User: The target is small ribosomal subunit protein uS9.

Target sequence: MSETVFAATGRRKEAVARINLKVGGGKFLVNNKSLKDYVKRDTLVDLVNAPMVQTETIGKLDIICRVKGGGLSGQAGAIRLALSRALAELDADLHSTLRKNGFLTRDPRAVERKKYGQPKARKRFQYSKR

Starting minibinder: GMDEEILEDFDRLYEEYEEVKNRFEELKKEKNPSIAELKKLFFRIANILQELDDTPKSEDEDIEKKRKKYEKKFEKLFEELLNFIEELERQ

This is the structural model for those sequences.
Amino acid sequence: MSETVFAATGRRKEAVARINLKVGGGKFLVNNKSLKDYVKRDTLVDLVNAPMVQTETIGKLDIICRVKGGGLSGQAGAIRLALSRALAELDADLHSTLRKNGFLTRDPRAVERKKYGQPKARKRFQYSKR
Amino acid sequence: GMDEEILEDFDRLYEEYEEVKNRFEELKKEKNPSIAELKKLFFRIANILQELDDTPKSEDEDIEKKRKKYEKKFEKLFEELLNFIEELERQ
């Protein structure tokens, strides 16, 4: 009996993460270590877990992640992005929740300019004192 | 143009960064700052960094230099929040 595996990649600067996930019992391995043992810092664990918390899938998936490059903070960001993308592959209905919470951004390849969006003088709301 | 939209995104992201930074500076002055609110700020700066990374690249070298400047500022705030939260949690 094989289970469907969903896969995705995420990047943050030099860090690249690849995730494979499936329905399971909450296992989260990063480079053969638990997520906590790999990133060490609880706040980074929270960052990585946030997509699953917001989609109510935490504890319901088995995740295997490979990550290389960058530092641990950048790797945590790359893992979160890869996880968010894999969740959207698992269930397309999760995409809107993931985007609303900032875990997915627009598709960098598919951005189109609207025809009637003409250049305007830039109106910047500035908080700086300059 | 695409370059103008990139610069508008940079301006918006910088404003969001300033909001996070200013609120963080206020929280640092409090006797018992809320760890939950600090974590929300940390998630906001993480999202700002991700959005900056996903903004389309430009052939204009001045725009890419500005992207790197903003990235450094945003990363500094990210690390400051991360470290501050963990220091509070150790107490």
């Amino acid at each position: 009996m094989s289970e469907t595996v969903f896969a995705a990649t995420g990047r943050r600067k030099e860090a690249v993460a690849r995730i494979n996930l499936k329905v399971g019992g909450g296992k989260f391995l990063v480079n053969n270590k638990s997520l906590k043992d790999y990133v060490k810092r609880d706040t980074l664990v929270d960052l990585v877990n946030a997509p699953m918390v917001q989609t109510e899938t935490i504890g319901k998936l088995d995740i295997i992640c490979r990550v290389k490059g960058g530092g641990l903070s950048g790797q945590a960001g790359a893992i979160r992005l890869a996880l968010s993308r894999a969740l959207a592959e698992l269930d397309a209905d999760l995409h809107s929740t993931l985007r609303k919470n900032g875990f997915l951004t627009r598709d960098p390849r598919a951005v189109e300019r609207k025809k009637y969006g003409q250049p305007k003088a830039r109106k910047r709301f500035q908080y700086s004192k300059r | 143009g695409m370059d103008e939209e990139i610069l508008e995104d940079f301006d918006r992201l910088y404003e969001e960064y300033e909001e996070v930074k200013n609120r963080f500076e206020e929280l640092k002055k409090e006797k018992n700052p809320s760890i939950a609110e600090l974590k929300k700020l940390f998630f906001r700066i993480a999202n700002i960094l991700q959005e900056l990374d996903d903004t389309p690249k430009s052939e204009d070298e001045d725009i890419e230099k500005k992207r790197k400047k903003y990235e450094k500022k945003f990363e500094k705030l990210f690390e400051e929040l991360l470290n501050f939260i963990e220091e509070l949690e150790r107490q």

Model: All structures and outcomes here are computed predictions, untested by experiment.

User: The first step mutates the binder with E5N and K39G. What happens?

Model: E5 has no lasting target contact, while K39 in helix 2 forms a salt bridge with target D46. The pair is predicted to bind far worse, with no reliable placement. Glycine removes the charge and may weaken the helix, though neither mutation is isolated.

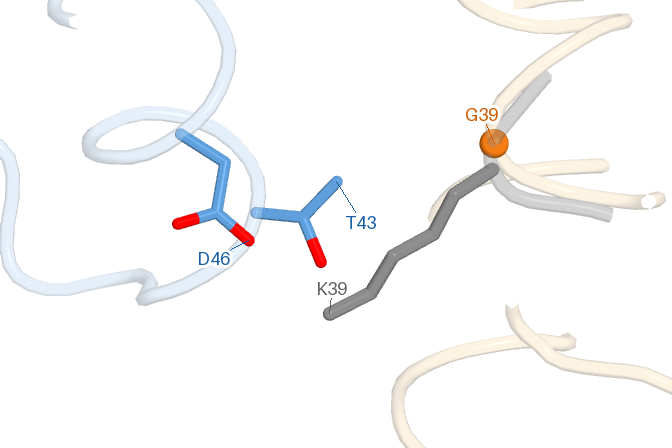
K39G near target T43 and D46, with the old side chain gray, the new orange and target residues blue. Throughout, dashed lines are the polar contacts of just the one model drawn; some don't hold up in repeat predictions, and the text doesn't count them.

User: What about N47Y?

Model: N47 in helix 2 hydrogen-bonds to target R80 and the N101 backbone, and rests against G102. The calculation strongly disfavors tyrosine. Its placement is uncertain, but the ring probably cannot reproduce the small amide's bonds.

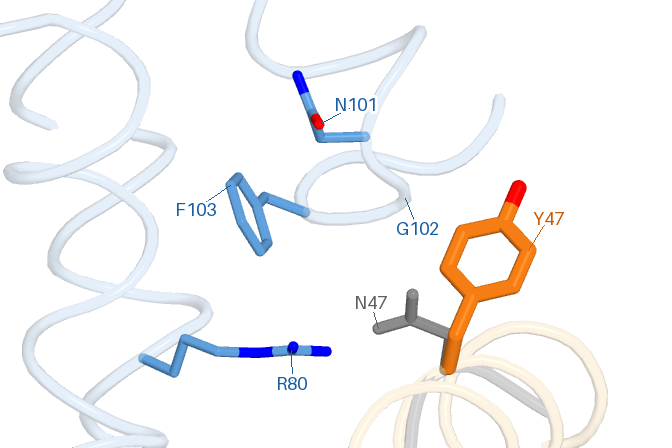
N47Y near target R80, N101 and G102.

User: And L49W with Q50I?

Model: In helix 2, L49 lies against target R12, while Q50 touches target L81 and hydrogen-bonds to R80 and the F103 backbone. Together they are computed to be unfavorable. No clear binding arrangement emerges; added bulk or lost polarity could be responsible.

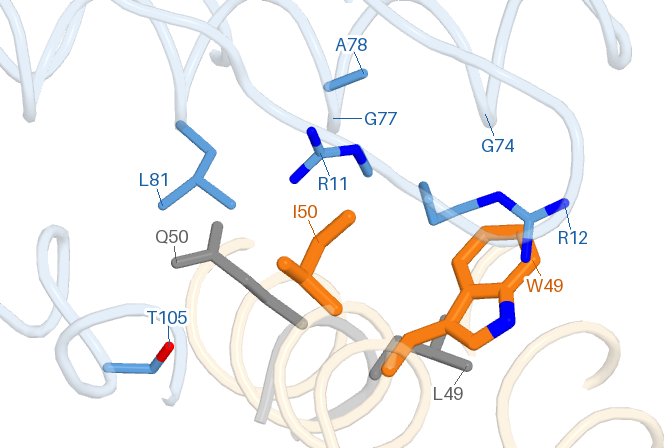
L49W and Q50I near target R12 and L81.

User: What does E71A do?

Model: E71 in helix 3 pairs with target R12 and touches K13. Alanine is predicted to bind worse. The binder's position becomes uncertain, perhaps because this basic patch loses an attracting charge.

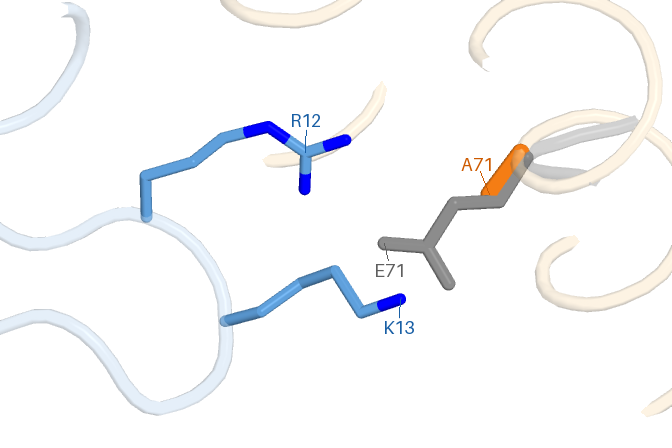
E71A near target R12 and K13.

User: How about L49V?

Model: L49 leans on target R12. Valine is strongly favored by the calculation, and this design becomes the template. V49 still touches R12, but the binder moves: Q50 and D53 bond to the target's R11 and K13 backbones, respectively, while Q50's earlier hydrogen bonds and E71's salt bridge disappear. A smaller side chain may let the helix settle better.

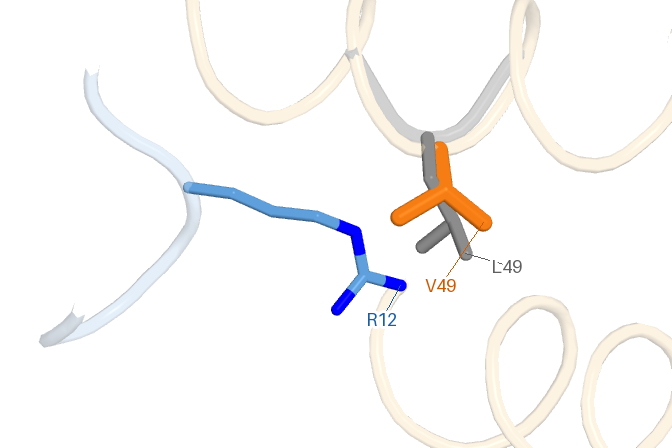
L49V beside target R12.

User: Next, D60E and I63V?

Model: Neither D60, in a loop, nor I63, in helix 3, steadily contacts the target. Predicted binding is about the same, so the template stays. The replacements make no lasting contact either.

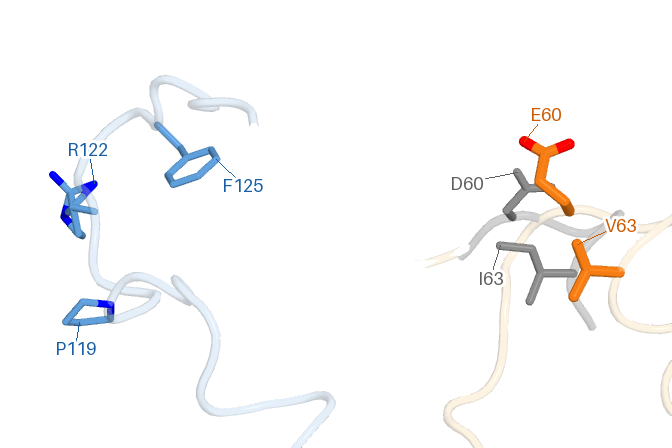
D60E and I63V with target P119, R122 and F125.

User: What about E75D with E89R?

Model: In helix 3, E75 forms salt bridges with target R12 and K13, while E89 only grazes target T43. The pair is predicted to bind better, and both enter the template. D75 keeps those bridges; R89 touches target D42, hydrogen-bonds to T43 and pairs with D46. The binder shifts, restoring Q50's original hydrogen bonds but losing those to the target's R11 and K13 backbones, along with E86's bridge to target R41. Arginine plausibly suits the acidic patch, though either mutation could contribute.

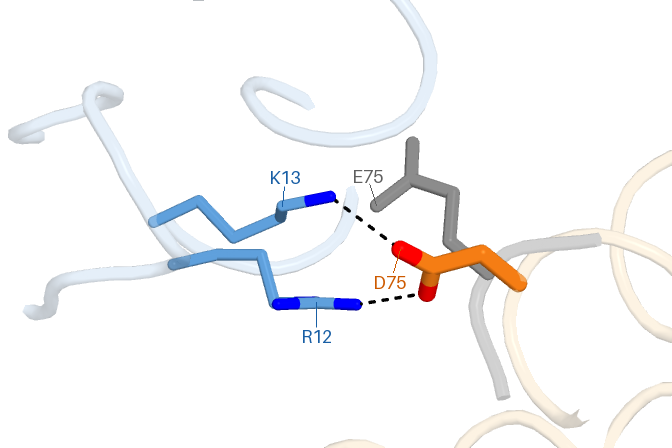
E75D beside target R12 and K13.

User: And N47Y together with R89N?

Model: N47 bonds to target R80 and N101, and R89 engages target D42, T43 and D46. This step is computed to be highly unfavorable. In the shifted complex, Y47 merely rests on target G102 and N89 brushes target T43. Tyrosine's earlier result suggests it explains much of the loss.

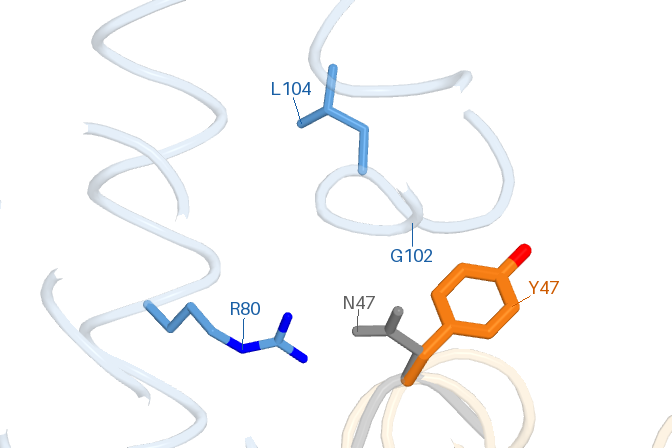
N47Y near target R80, G102 and L104.

User: What does E86D change?

Model: E86 in helix 3 lies against target R41 and hydrogen-bonds to T43. The calculation shows little difference, leaving the template unchanged. D86 forms a salt bridge with R41 and still bonds to T43, so either acid seems to fit.

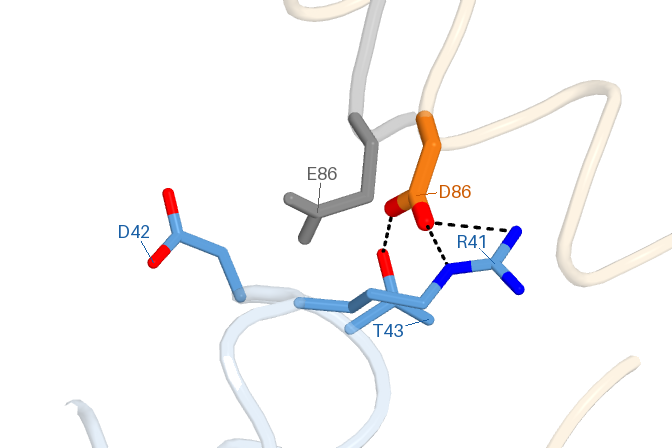
E86D near target R41, D42 and T43.

User: How do Y14F and D54E fare?

Model: Y14 in helix 1 has no steady target partner; D54 in helix 2 touches target T105. The pair is computed to be neutral and is not kept. The binder shifts, and E54 adds a hydrogen bond to T105 and a salt bridge with target R85, without evident benefit.

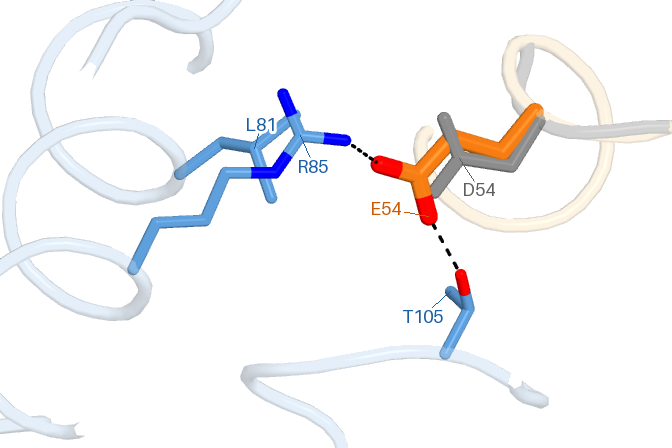
D54E near target L81, R85 and T105.

User: And Y14F alone?

Model: Y14 sits outside the interface, and predicted binding hardly changes. F14 also finds no target partner, suggesting the hydroxyl is dispensable. The template stays.

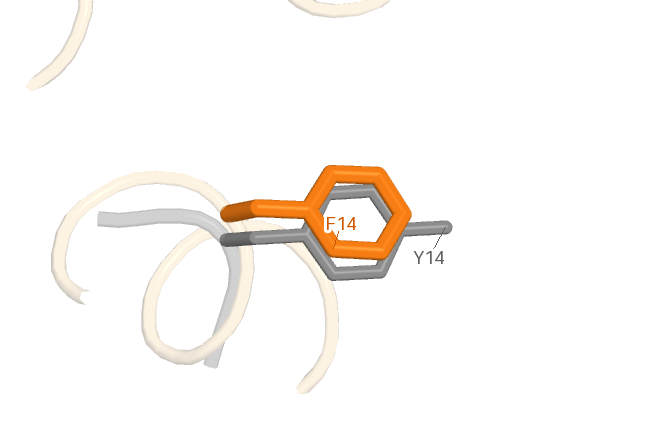
Y14F, with no target residue close enough to draw.

User: What about A46E?

Model: The binder's A46, in helix 2, lightly touches target L47 and R80. The calculation is indifferent to glutamate, so alanine remains. E46 contacts L47 and pairs with target R12, but binder D53 loses its own R12 bridge. A bond to the target's K13 backbone appears as one to F103 goes, so gains and losses may cancel.

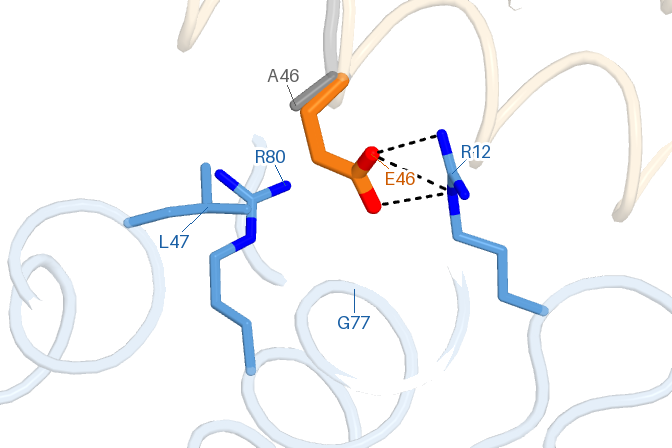
A46E near target R12, L47 and R80.

User: How does L82W do?

Model: L82 in helix 3 nestles among target R41, T43 and L44. Tryptophan is predicted to bind far worse. It also reaches target S73, but the binder moves, and its N83 and I85 lose contacts with R41 and T43, respectively. The ring is probably too bulky.

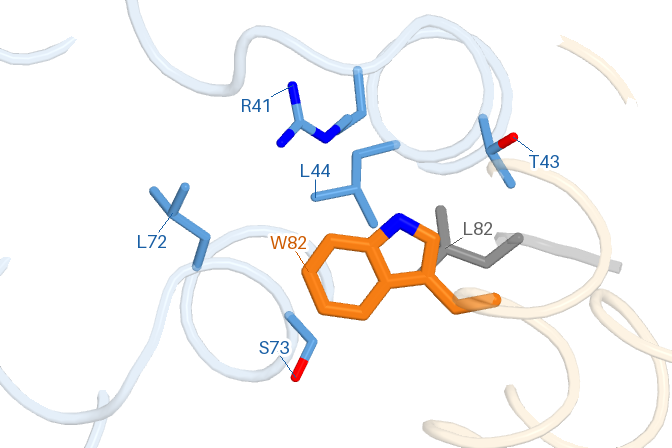
L82W among target R41, T43, L44 and S73.

User: And E86K?

Model: E86 contacts target R41 and T43. Lysine is strongly disfavored by the calculation. It places a positive charge near R41, and repulsion likely drives the accompanying shift, in which binder R89 leaves target D42.

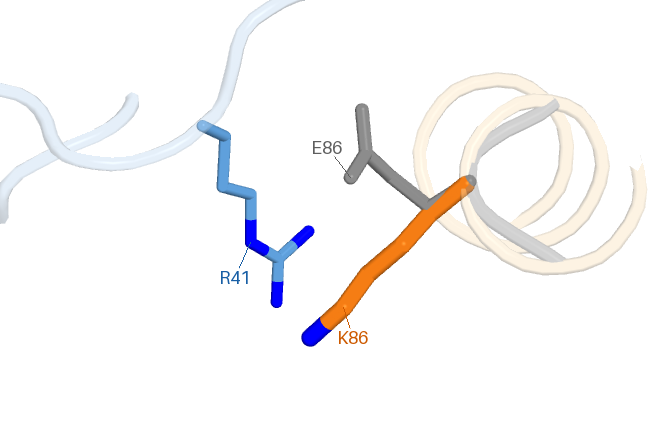
E86K beside target R41.

User: What about L82A?

Model: L82 fills the space by target R41, T43 and L44. Alanine is computed to be unfavorable. It touches only T43, and the binder moves, gaining salt bridges to R41 but losing Q50's hydrogen bonds. With tryptophan also disfavored, this site appears to prefer leucine's size.

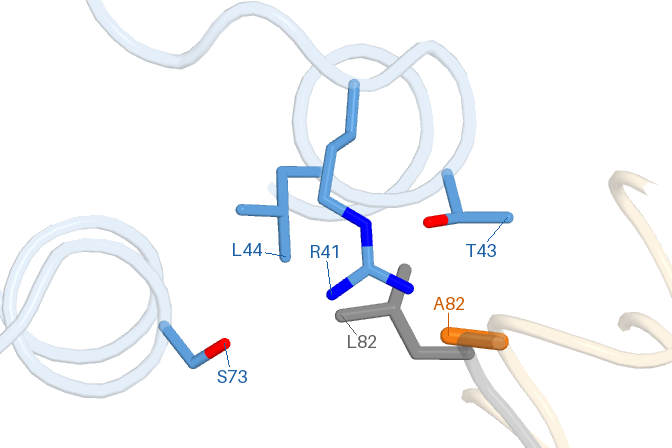
L82A among target R41, T43 and L44.

User: What happens with D54E and K69R?

Model: D54 rests on target T105, while K69 in helix 3 lacks a steady partner. Predicted binding is essentially level, and neither is kept. R69 stays unengaged, and E54 again bonds to target R85 and T105. Such polar contacts may barely repay the cost of displacing water.

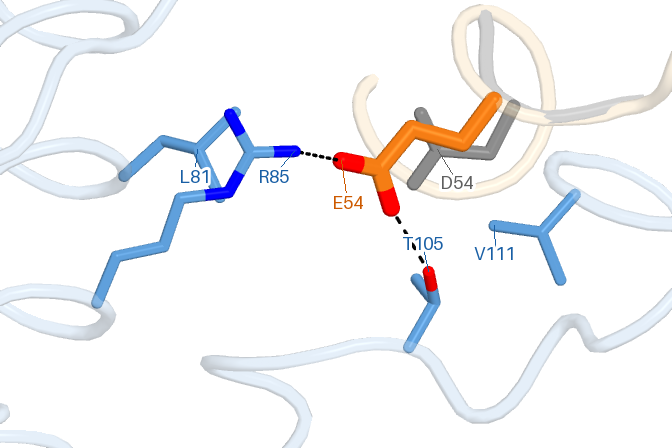
D54E near target R85, T105 and V111.

User: And R89Y?

Model: R89 contacts target D42, T43 and D46. Tyrosine is computed to be roughly equivalent, so the template stands. Y89 touches only D42, suggesting that arginine's salt bridge is not essential and leaving the source of the E75D and E89R gain open.

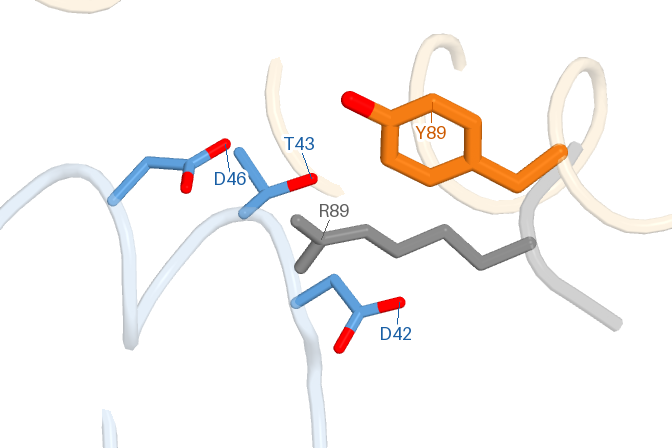
R89Y near target D42, T43 and D46.

User: What does Q50E do?

Model: Q50 hydrogen-bonds to target R80 and the F103 backbone. Glutamate is predicted to bind far worse. E50 pairs with R80 but loses the backbone bond, and as the binder shifts, D53 loses its bridge to target R12. The site may prefer a neutral hydrogen-bond donor to a partly buried charge.

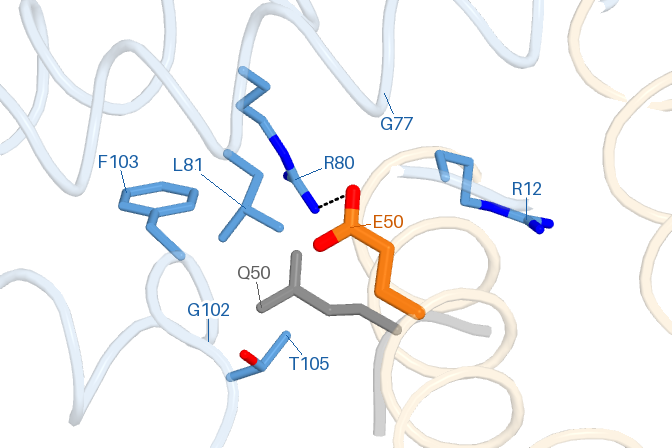
Q50E near target R12, R80 and F103.

User: How about E15D with K69R?

Model: Neither E15 in helix 1 nor K69 holds a target contact. The calculation finds no real change, and the template stays. The binder shifts, but both replacements remain unengaged, which probably explains the result.

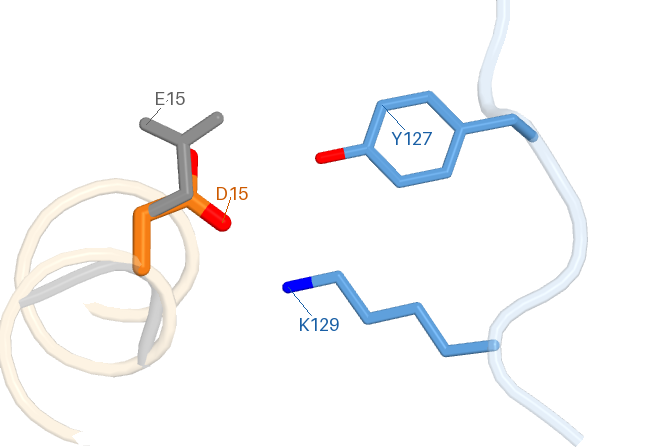
E15D with target Y127 and K129.

User: Which design is best overall, and what does this target want?

Model: The template carrying L49V, E75D and E89R is best, and is predicted to bind far better than the start.

Final sequence: GMDEEILEDFDRLYEEYEEVKNRFEELKKEKNPSIAELKKLFFRIANIVQELDDTPKSEDEDIEKKRKKYEKKFDKLFEELLNFIEELRRQ

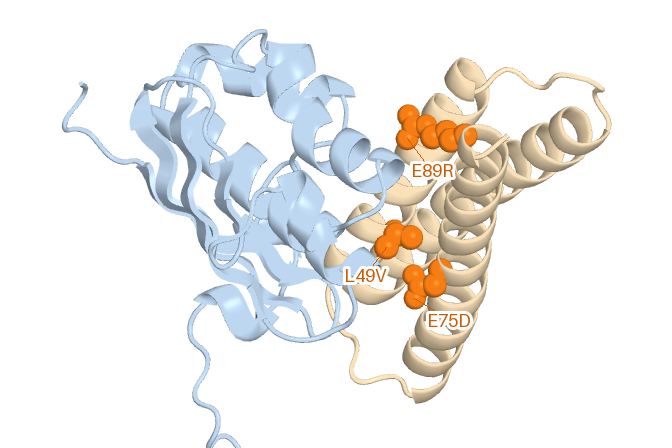
The final complex, with the target pale blue, the binder pale orange and mutated side chains as orange spheres.

The predictions favor an interface built from binder helices 2 and 3. F42, F43 and F78 gather around target L47, while a medium-sized hydrophobic residue at binder position 82 fits against target R41, T43 and L44. Neutral amides at binder positions 47 and 50 suit target R80 and the nearby loop backbone. Valine at 49, against target R12, gives the clearest computed gain.

Around this center, the predictions favor matching charges: binder D53 and D75 at the target's R12 and K13 patch, either acid at 86 near target R41, and binder K39 opposite target D46. Binder position 89 accepts arginine or tyrosine.

They argue against tyrosine at 47, glutamate at 50, much larger or smaller residues at 82, and positive charge at 86. Mutations away from the interface change little, and a new salt bridge alone does not ensure better predicted binding.